The target is a bacterial 1,4-dihydroxy-2-naphthoyl-CoA hydrolase.

Target sequence: MCSGAGEGPVTEIELAVRSTDLDADQVVNNAVFFMYFEQARLAHLRRLGIDWSPRAFAIAATEARFLAPVSYPETLRVRAWTKQVGNSSFSLAFEAVRASDGARVAEGSSVQVWLDGNGQPCPLPDAVRRALESSLGRDP

Starting binder: SPPPGPTIRLDYDPKTGNVKLVAVYKDPKGKEIVVKGEVKAVKQDDLNQVWLDFNEKVKASEAANA

Backbone model:
């Protein structure tokens, strides 16, 4: 259930692992997945037509579980979808798979809180809410 | 299949900049290990670095309990 740009609830991007992503054990440092998921998050919001500024939302929570090691050179398919839409917040789910064999290598989630011009939590704008709700749930 | 790797969670309060971190994993004997962190007054732009630093702490814990 992966789609290219503009289709379905799941956004998928491809990321080439960089040699600088590796730790001393020559596998991708687990912390780097936070950045891979960030790229998938931004791609997801862009695909939904959500116009955001650098301070439109804050990350209130993020979580990751690391399932299999990843090395270099490899390509990952990183997926994002909307898990839940609240009043001032929304949560996303993430999954990363190794492109060569389809193995799941990581999964995660994040909570974003929308901010007003003073940096305070505020209700999601109607257009943002509608866009996120149109992508609710991953239909496996 | 191999057992799941660690679960790592970060919670951030944008009003105060306070970050709380927790990781949970099982050592080779099946004992649950909890690693915690807290960092104050973190700017949102610095969350990646906080995440990086904490994950290094988790790796060190895993090595110590291997």

Every structure and binding outcome here comes from a computed prediction, not a measurement.

Binder residue E56, on the helix, hydrogen-bonds to target N29. What would you expect E56L to do to the strength of binding, if anything?

Prediction: Probably weaken it greatly. L56 finds no lasting contact, which suggests that the polar link matters; a new salt bridge from binder K59 to target D25 does not compensate. The starting design remains the parent, the best so far, on which the next variant is built.

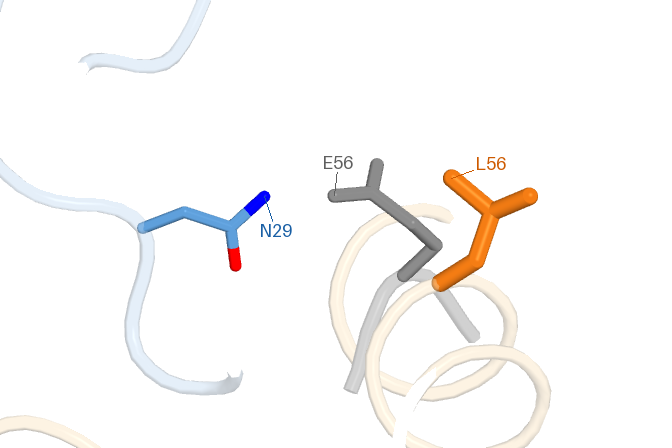
E56L beside target N29, with the old side chain gray, the new one orange and target residues blue. In every panel, a dashed line is a polar contact in that particular model; the description keeps to bonds found in a majority of the models.

On the binder's strand, P6 pairs with and rests against target F66, while D11 grazes target A60 and A61. On its helix, Q44 touches target A58 and bonds to the F57 backbone. Is binding preserved, improved, or reduced following P6F, D11M and Q44Y?

Prediction: Sharply reduced, so the parent stays. F6 and M11 keep the old contacts, while Y44 lies against target A58 and I59, bonding to the I59 backbone instead. Binder R9 loses its salt bridge to target E63. Added bulk may disturb the fit, though no single mutation can be blamed.

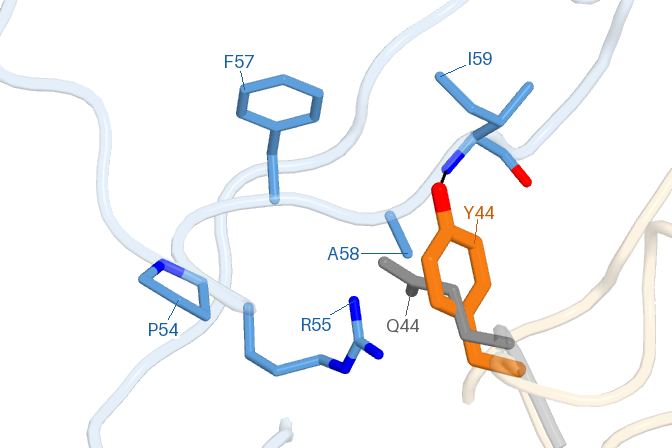
Q44Y near target F57, A58 and I59.

Binder P3 has no stable partner, T7 touches target E63, N48 meets target F34 and M35, and N55 meets target A31. Are P3Y, T7I, N48Q and N55Q worth making?

Prediction: Probably, yes. A gain in binding is expected, and this variant becomes the parent. Y3 lies across target F66, L67, A68 and P69; I7 adds target R65, Q55 adds target N30, and Q48 keeps the same neighbors. The surface covered by the aromatic ring is a plausible source of the gain, but is not tested alone.

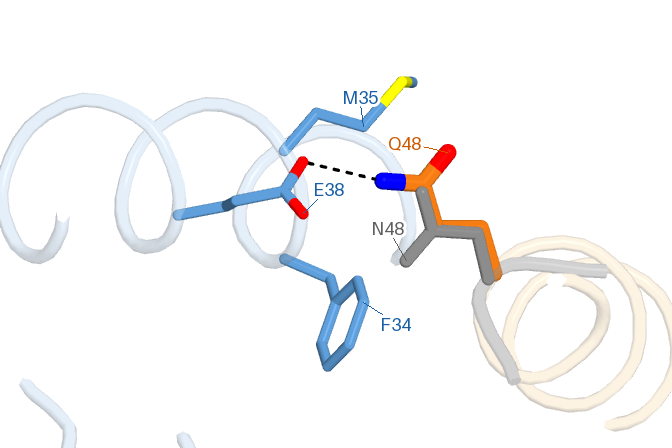
N48Q near target F34, M35 and E38.

Binder Y3 covers target F66 through P69, Q44 touches target A58 and bonds to the F57 and I59 backbones, and Q48 meets target F34 and M35. How would you expect Y3P, Q44A and Q48N to affect binding?

Prediction: Probably weaken it greatly; the parent is kept. The binder shifts, P3 loses hold, A44 meets target P121, and N48 takes over the backbone bonds of Q44. Removing both the ring and the position 44 amide may leave the original placement poorly anchored.

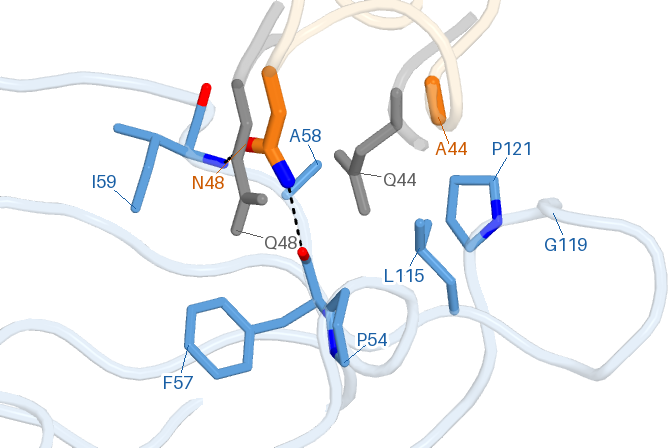
Q48N and Q44A near target F57, A58, I59 and P121, with the old binder overlaid on the new pose.

Binder P14 touches target A58, L52 touches target A31, and K59 forms a salt bridge with target D23. Do P14I, L52F and K59E preserve, improve, or reduce binding?

Prediction: They improve it, giving a new parent. I14 reaches target A58, V113 and P121, and F52 spreads over target N29, A31, V32 and M35. The broader hydrophobic packing likely outweighs placing E59 near the similarly charged target D23.

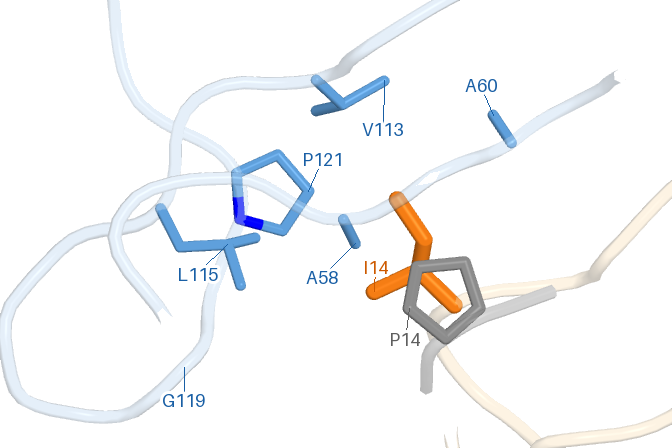
P14I among target A58, V113 and P121.

Binder Y12 rests on target A60 and pairs with it through the backbone. Is Y12R worth a try?

Prediction: Not for binding; little change is expected, and the parent keeps Y12. R12 retains both interactions, probably because backbone pairing needs no ring and arginine's long stem can supply the packing.

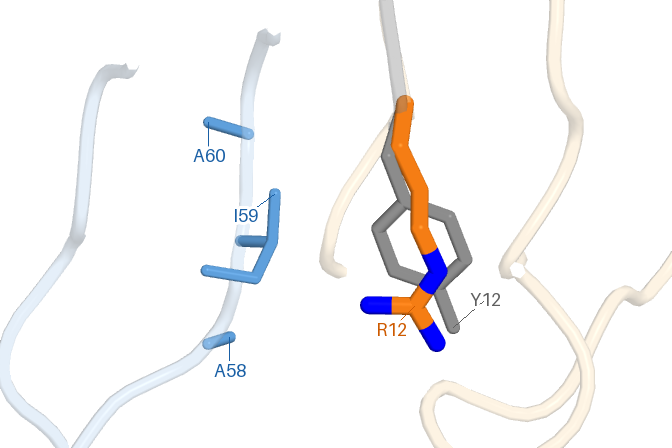
Y12R beside target A58, I59 and A60.

Binder Y3 covers target F66 through P69, P4 grazes target R65 through L67, and L10 pairs with the backbone of target T62. What should Y3L, P4R and L10I do to binding?

Prediction: Probably weaken it, so none is adopted. Neither L3 nor R4 holds on to the target, whereas I10 keeps its backbone bond and adds packing against target T62. Losing the tyrosine's broad contact is the likeliest explanation.

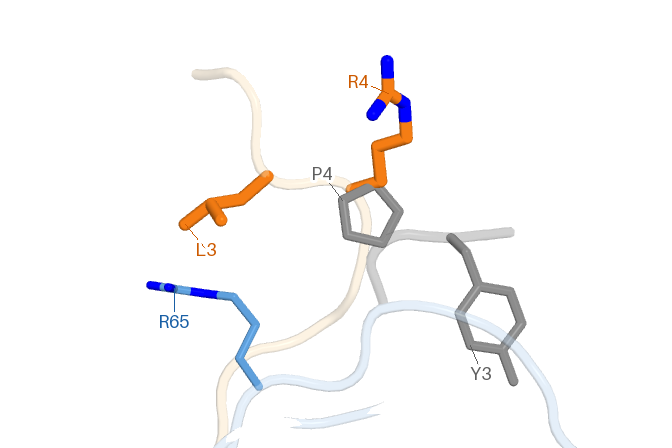
Y3L and P4R near target R65, with the old binder overlaid on the new pose.

Binder R9 forms a salt bridge with target E63, Q48 meets target F34 and M35, and Q55 touches target N30. Is binding preserved, improved, or reduced following R9N, Q48Y and Q55L?

Prediction: Roughly preserved, leaving the parent in place. N9 touches target E63 without the bridge, Y48 keeps the same partners, and L55 adds target A31 and F66. Binder F52 slips away from target N29 and V32, so gains and losses may cancel.

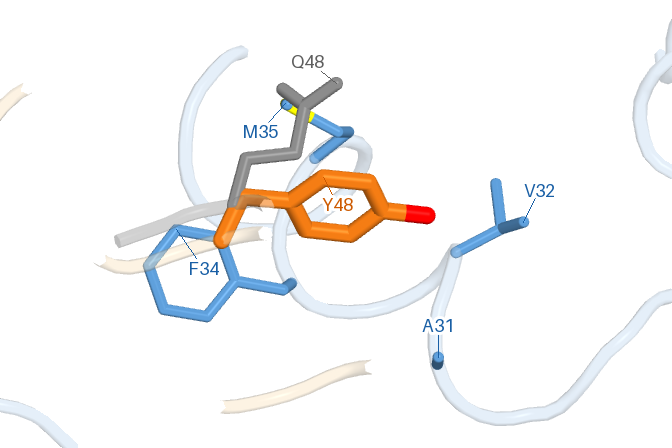
Q48Y near target A31, V32, F34 and M35.

Binder Q48 sits against target F34 and M35. Is shortening it with Q48N alone worthwhile?

Prediction: Not for binding, which should stay about the same; Q48 remains. N48 touches target M35 but no longer F34, suggesting that this contact is dispensable and that the earlier loss involving Q48N owes more to Y3P, Q44A or the combination.

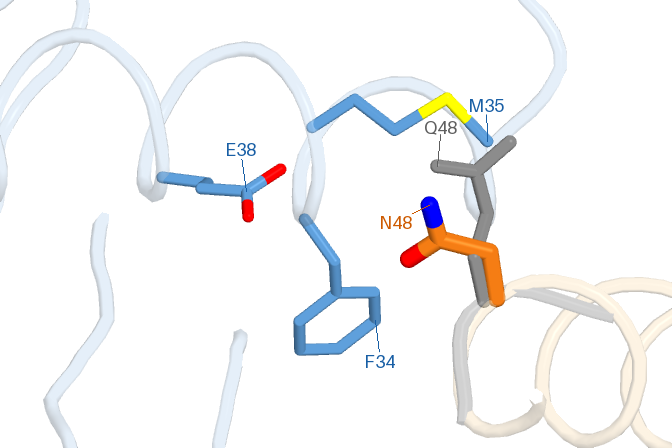
Q48N near target F34, M35 and E38.

Binder R9 bridges to target E63, L10 pairs with target T62, and I14 nestles among target A58, V113 and P121. What effect would you expect from R9A, L10M and I14F?

Prediction: Probably much weaker binding, and the parent stands. A9 loses the salt bridge, M10 keeps its pairing and adds packing, and F14 trades target A58 for L115. Binder Q44 also releases target I59. The larger ring may displace the neighboring helix, though the other mutations could contribute.

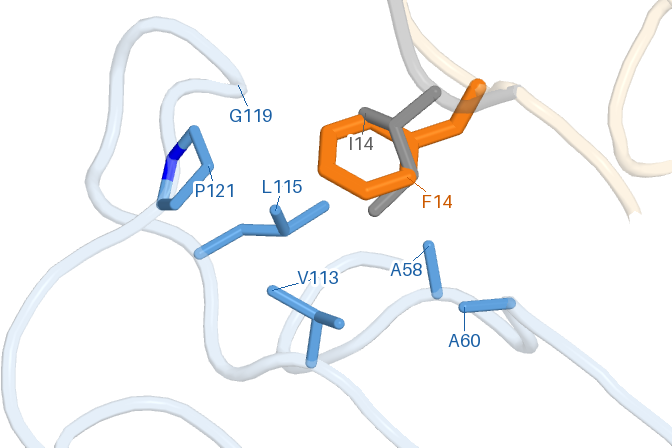
I14F among target A58, V113, L115 and P121.

On the binder's strand, I7 lies against target E63 and R65. Does I7Q leave binding preserved, improved, or reduced?

Prediction: Essentially preserved; the parent retains I7. Q7 keeps both neighbors and adds a hydrogen bond to target E63, which may gain little because water competes for the same polar groups.

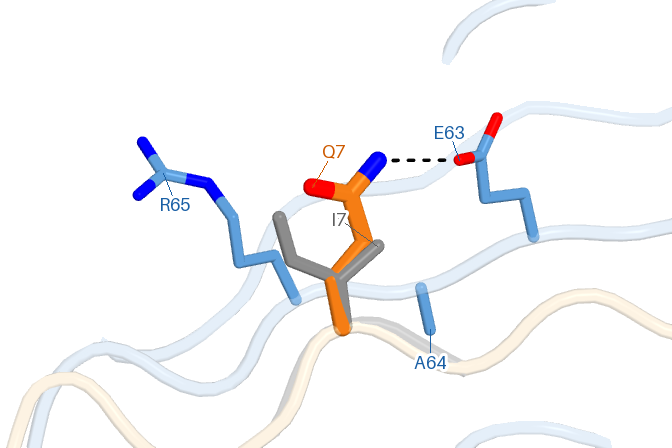
I7Q beside target E63, A64 and R65.

Binder D45 grazes target R55, L47 grazes target F34 and I59, and F52 covers target N29, A31, V32 and M35. Would D45L, L47M and F52E pay off?

Prediction: Probably not; binding is expected to fall steeply, and the variant is dropped. M47 settles against target I59, but L45 has no lasting contact and E52 only brushes target N29 and A31. Swapping an aromatic ring for a charge on a largely nonpolar patch is the likely main cost.

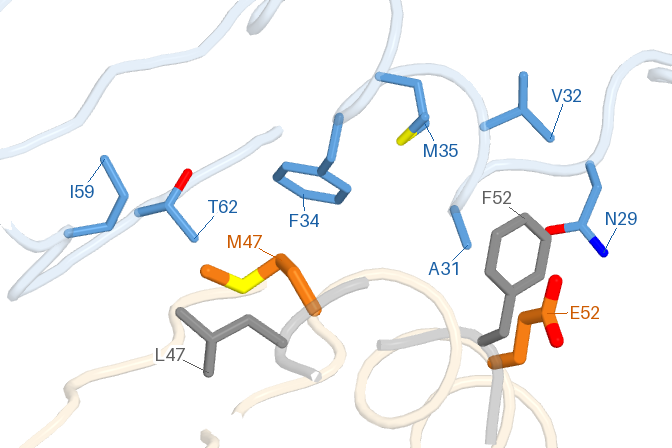
F52E and L47M near target N29, A31, V32, M35 and I59.

Binder Y3 covers target F66 through P69, I8 pairs with target A64 and touches F66, and L47 skims target F34 and I59. What might Y3L, I8Q and L47A do to binding?

Prediction: Probably weaken it greatly, so the parent is unchanged. L3 and A47 make no stable contacts, and binder Q44 loses target I59. Q8 keeps the old contacts, but an amide may suit target F66 poorly, compounding the loss of the tyrosine.

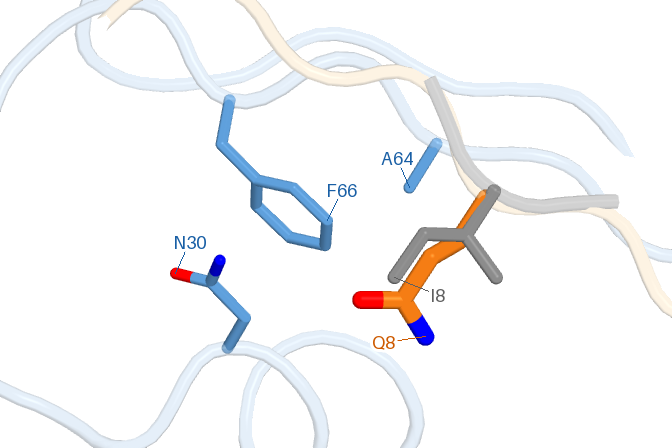
I8Q near target N30, A64 and F66.

Binder Q48 holds a polar side chain against the nonpolar target F34 and M35. Is binding preserved, improved, or reduced following Q48L?

Prediction: About preserved, and Q48 stays. L48 meets the same residues. Together with Q48N, this suggests a position tolerant of both amide and hydrocarbon side chains.

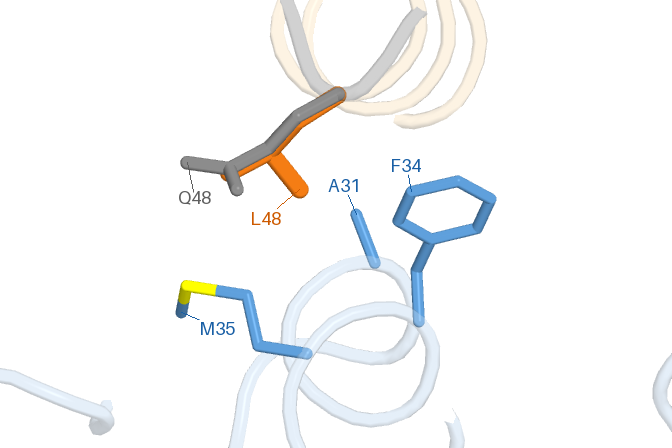
Q48L beside target A31, F34 and M35.

On the binder's helix, W51 touches target A31, F34, T62 and A64. Is W51L worth making?

Prediction: Probably, yes. Stronger binding is expected, and L51 is carried forward. It touches only target F34, but binder I8 now reaches that residue too, L47 meets target I59, and Q48 trades its F34 contact for a bond to the target A31 backbone. The smaller side chain may let its neighbors settle closer.

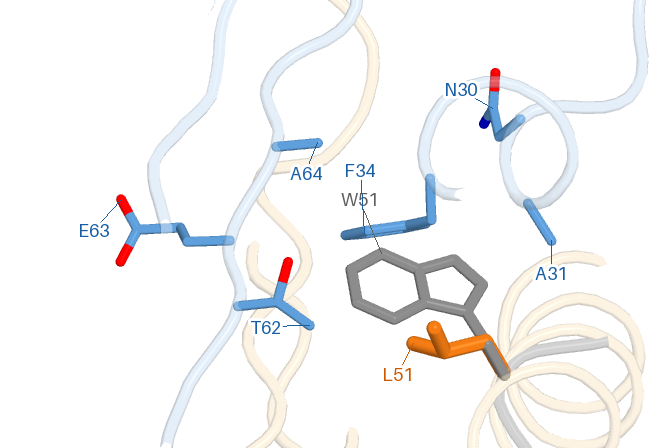
W51L among target A31, F34, T62 and A64.

Binder R9 bridges to target E63, L10 pairs with target T62, Q44 grips target A58 and I59, and Q48 engages target A31 and M35. What would you expect of R9Q, L10F, Q44S and Q48R?

Prediction: Probably far weaker binding; the parent is retained. Q9 loses the bridge and S44 loses contact, although F10 adds packing on target T62 and R48 trades the A31 bond for a salt bridge to target E38. Serine may be too short to anchor the helix, but its effect is not isolated.

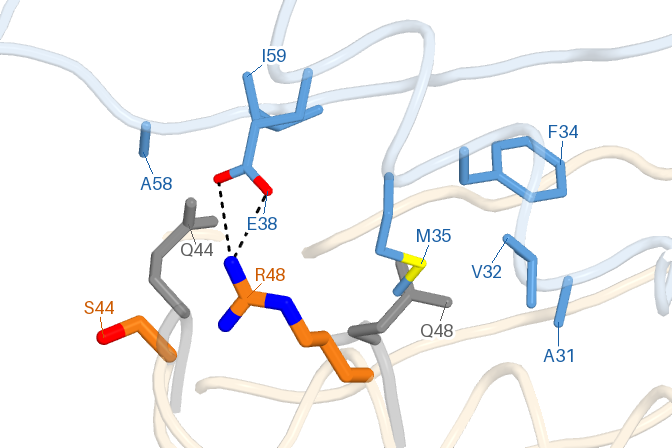
Q48R and Q44S near target M35, E38, A58 and I59.

The best design overall carries P3Y, T7I, P14I, N48Q, W51L, L52F, N55Q and K59E. It is predicted to bind far better than the start, with a confidently modelled interface.

Final binder: SPYPGPIIRLDYDIKTGNVKLVAVYKDPKGKEIVVKGEVKAVKQDDLQQVLFDFQEKVEASEAANA

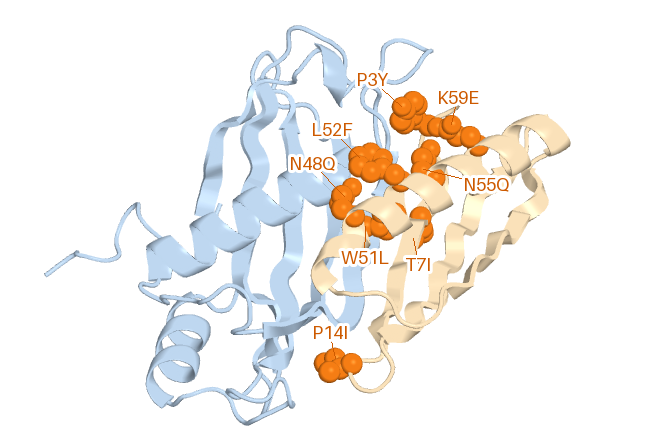
The final complex, with the target pale blue, the binder pale orange and side chains that differ from the start as orange spheres.

The predictions favor a binder strand whose G5, I8, L10 and Y12 pair through the backbone with target F66, A64, T62 and A60. Around it, they favor an aromatic Y3 over target F66 through P69, a branched hydrophobic I14 by target A58, V113 and P121, a Q44 amide reaching the target I59 backbone, and an aromatic F52 over target A31, V32 and M35. These side-chain preferences are inferred from grouped mutations. Single mutations favor leucine over tryptophan at binder position 51 and glutamate over leucine at 56, although E56 is not among the final design's steady contacts.

Binder positions 7, 12 and 48 appear tolerant, and E59 near target D23 has no demonstrated benefit of its own. The predictions argue against removing the ring at binder position 3, replacing Q44 or charging position 52. They also suggest caution with a polar residue at 8, replacements for L10 and extra bulk at 14.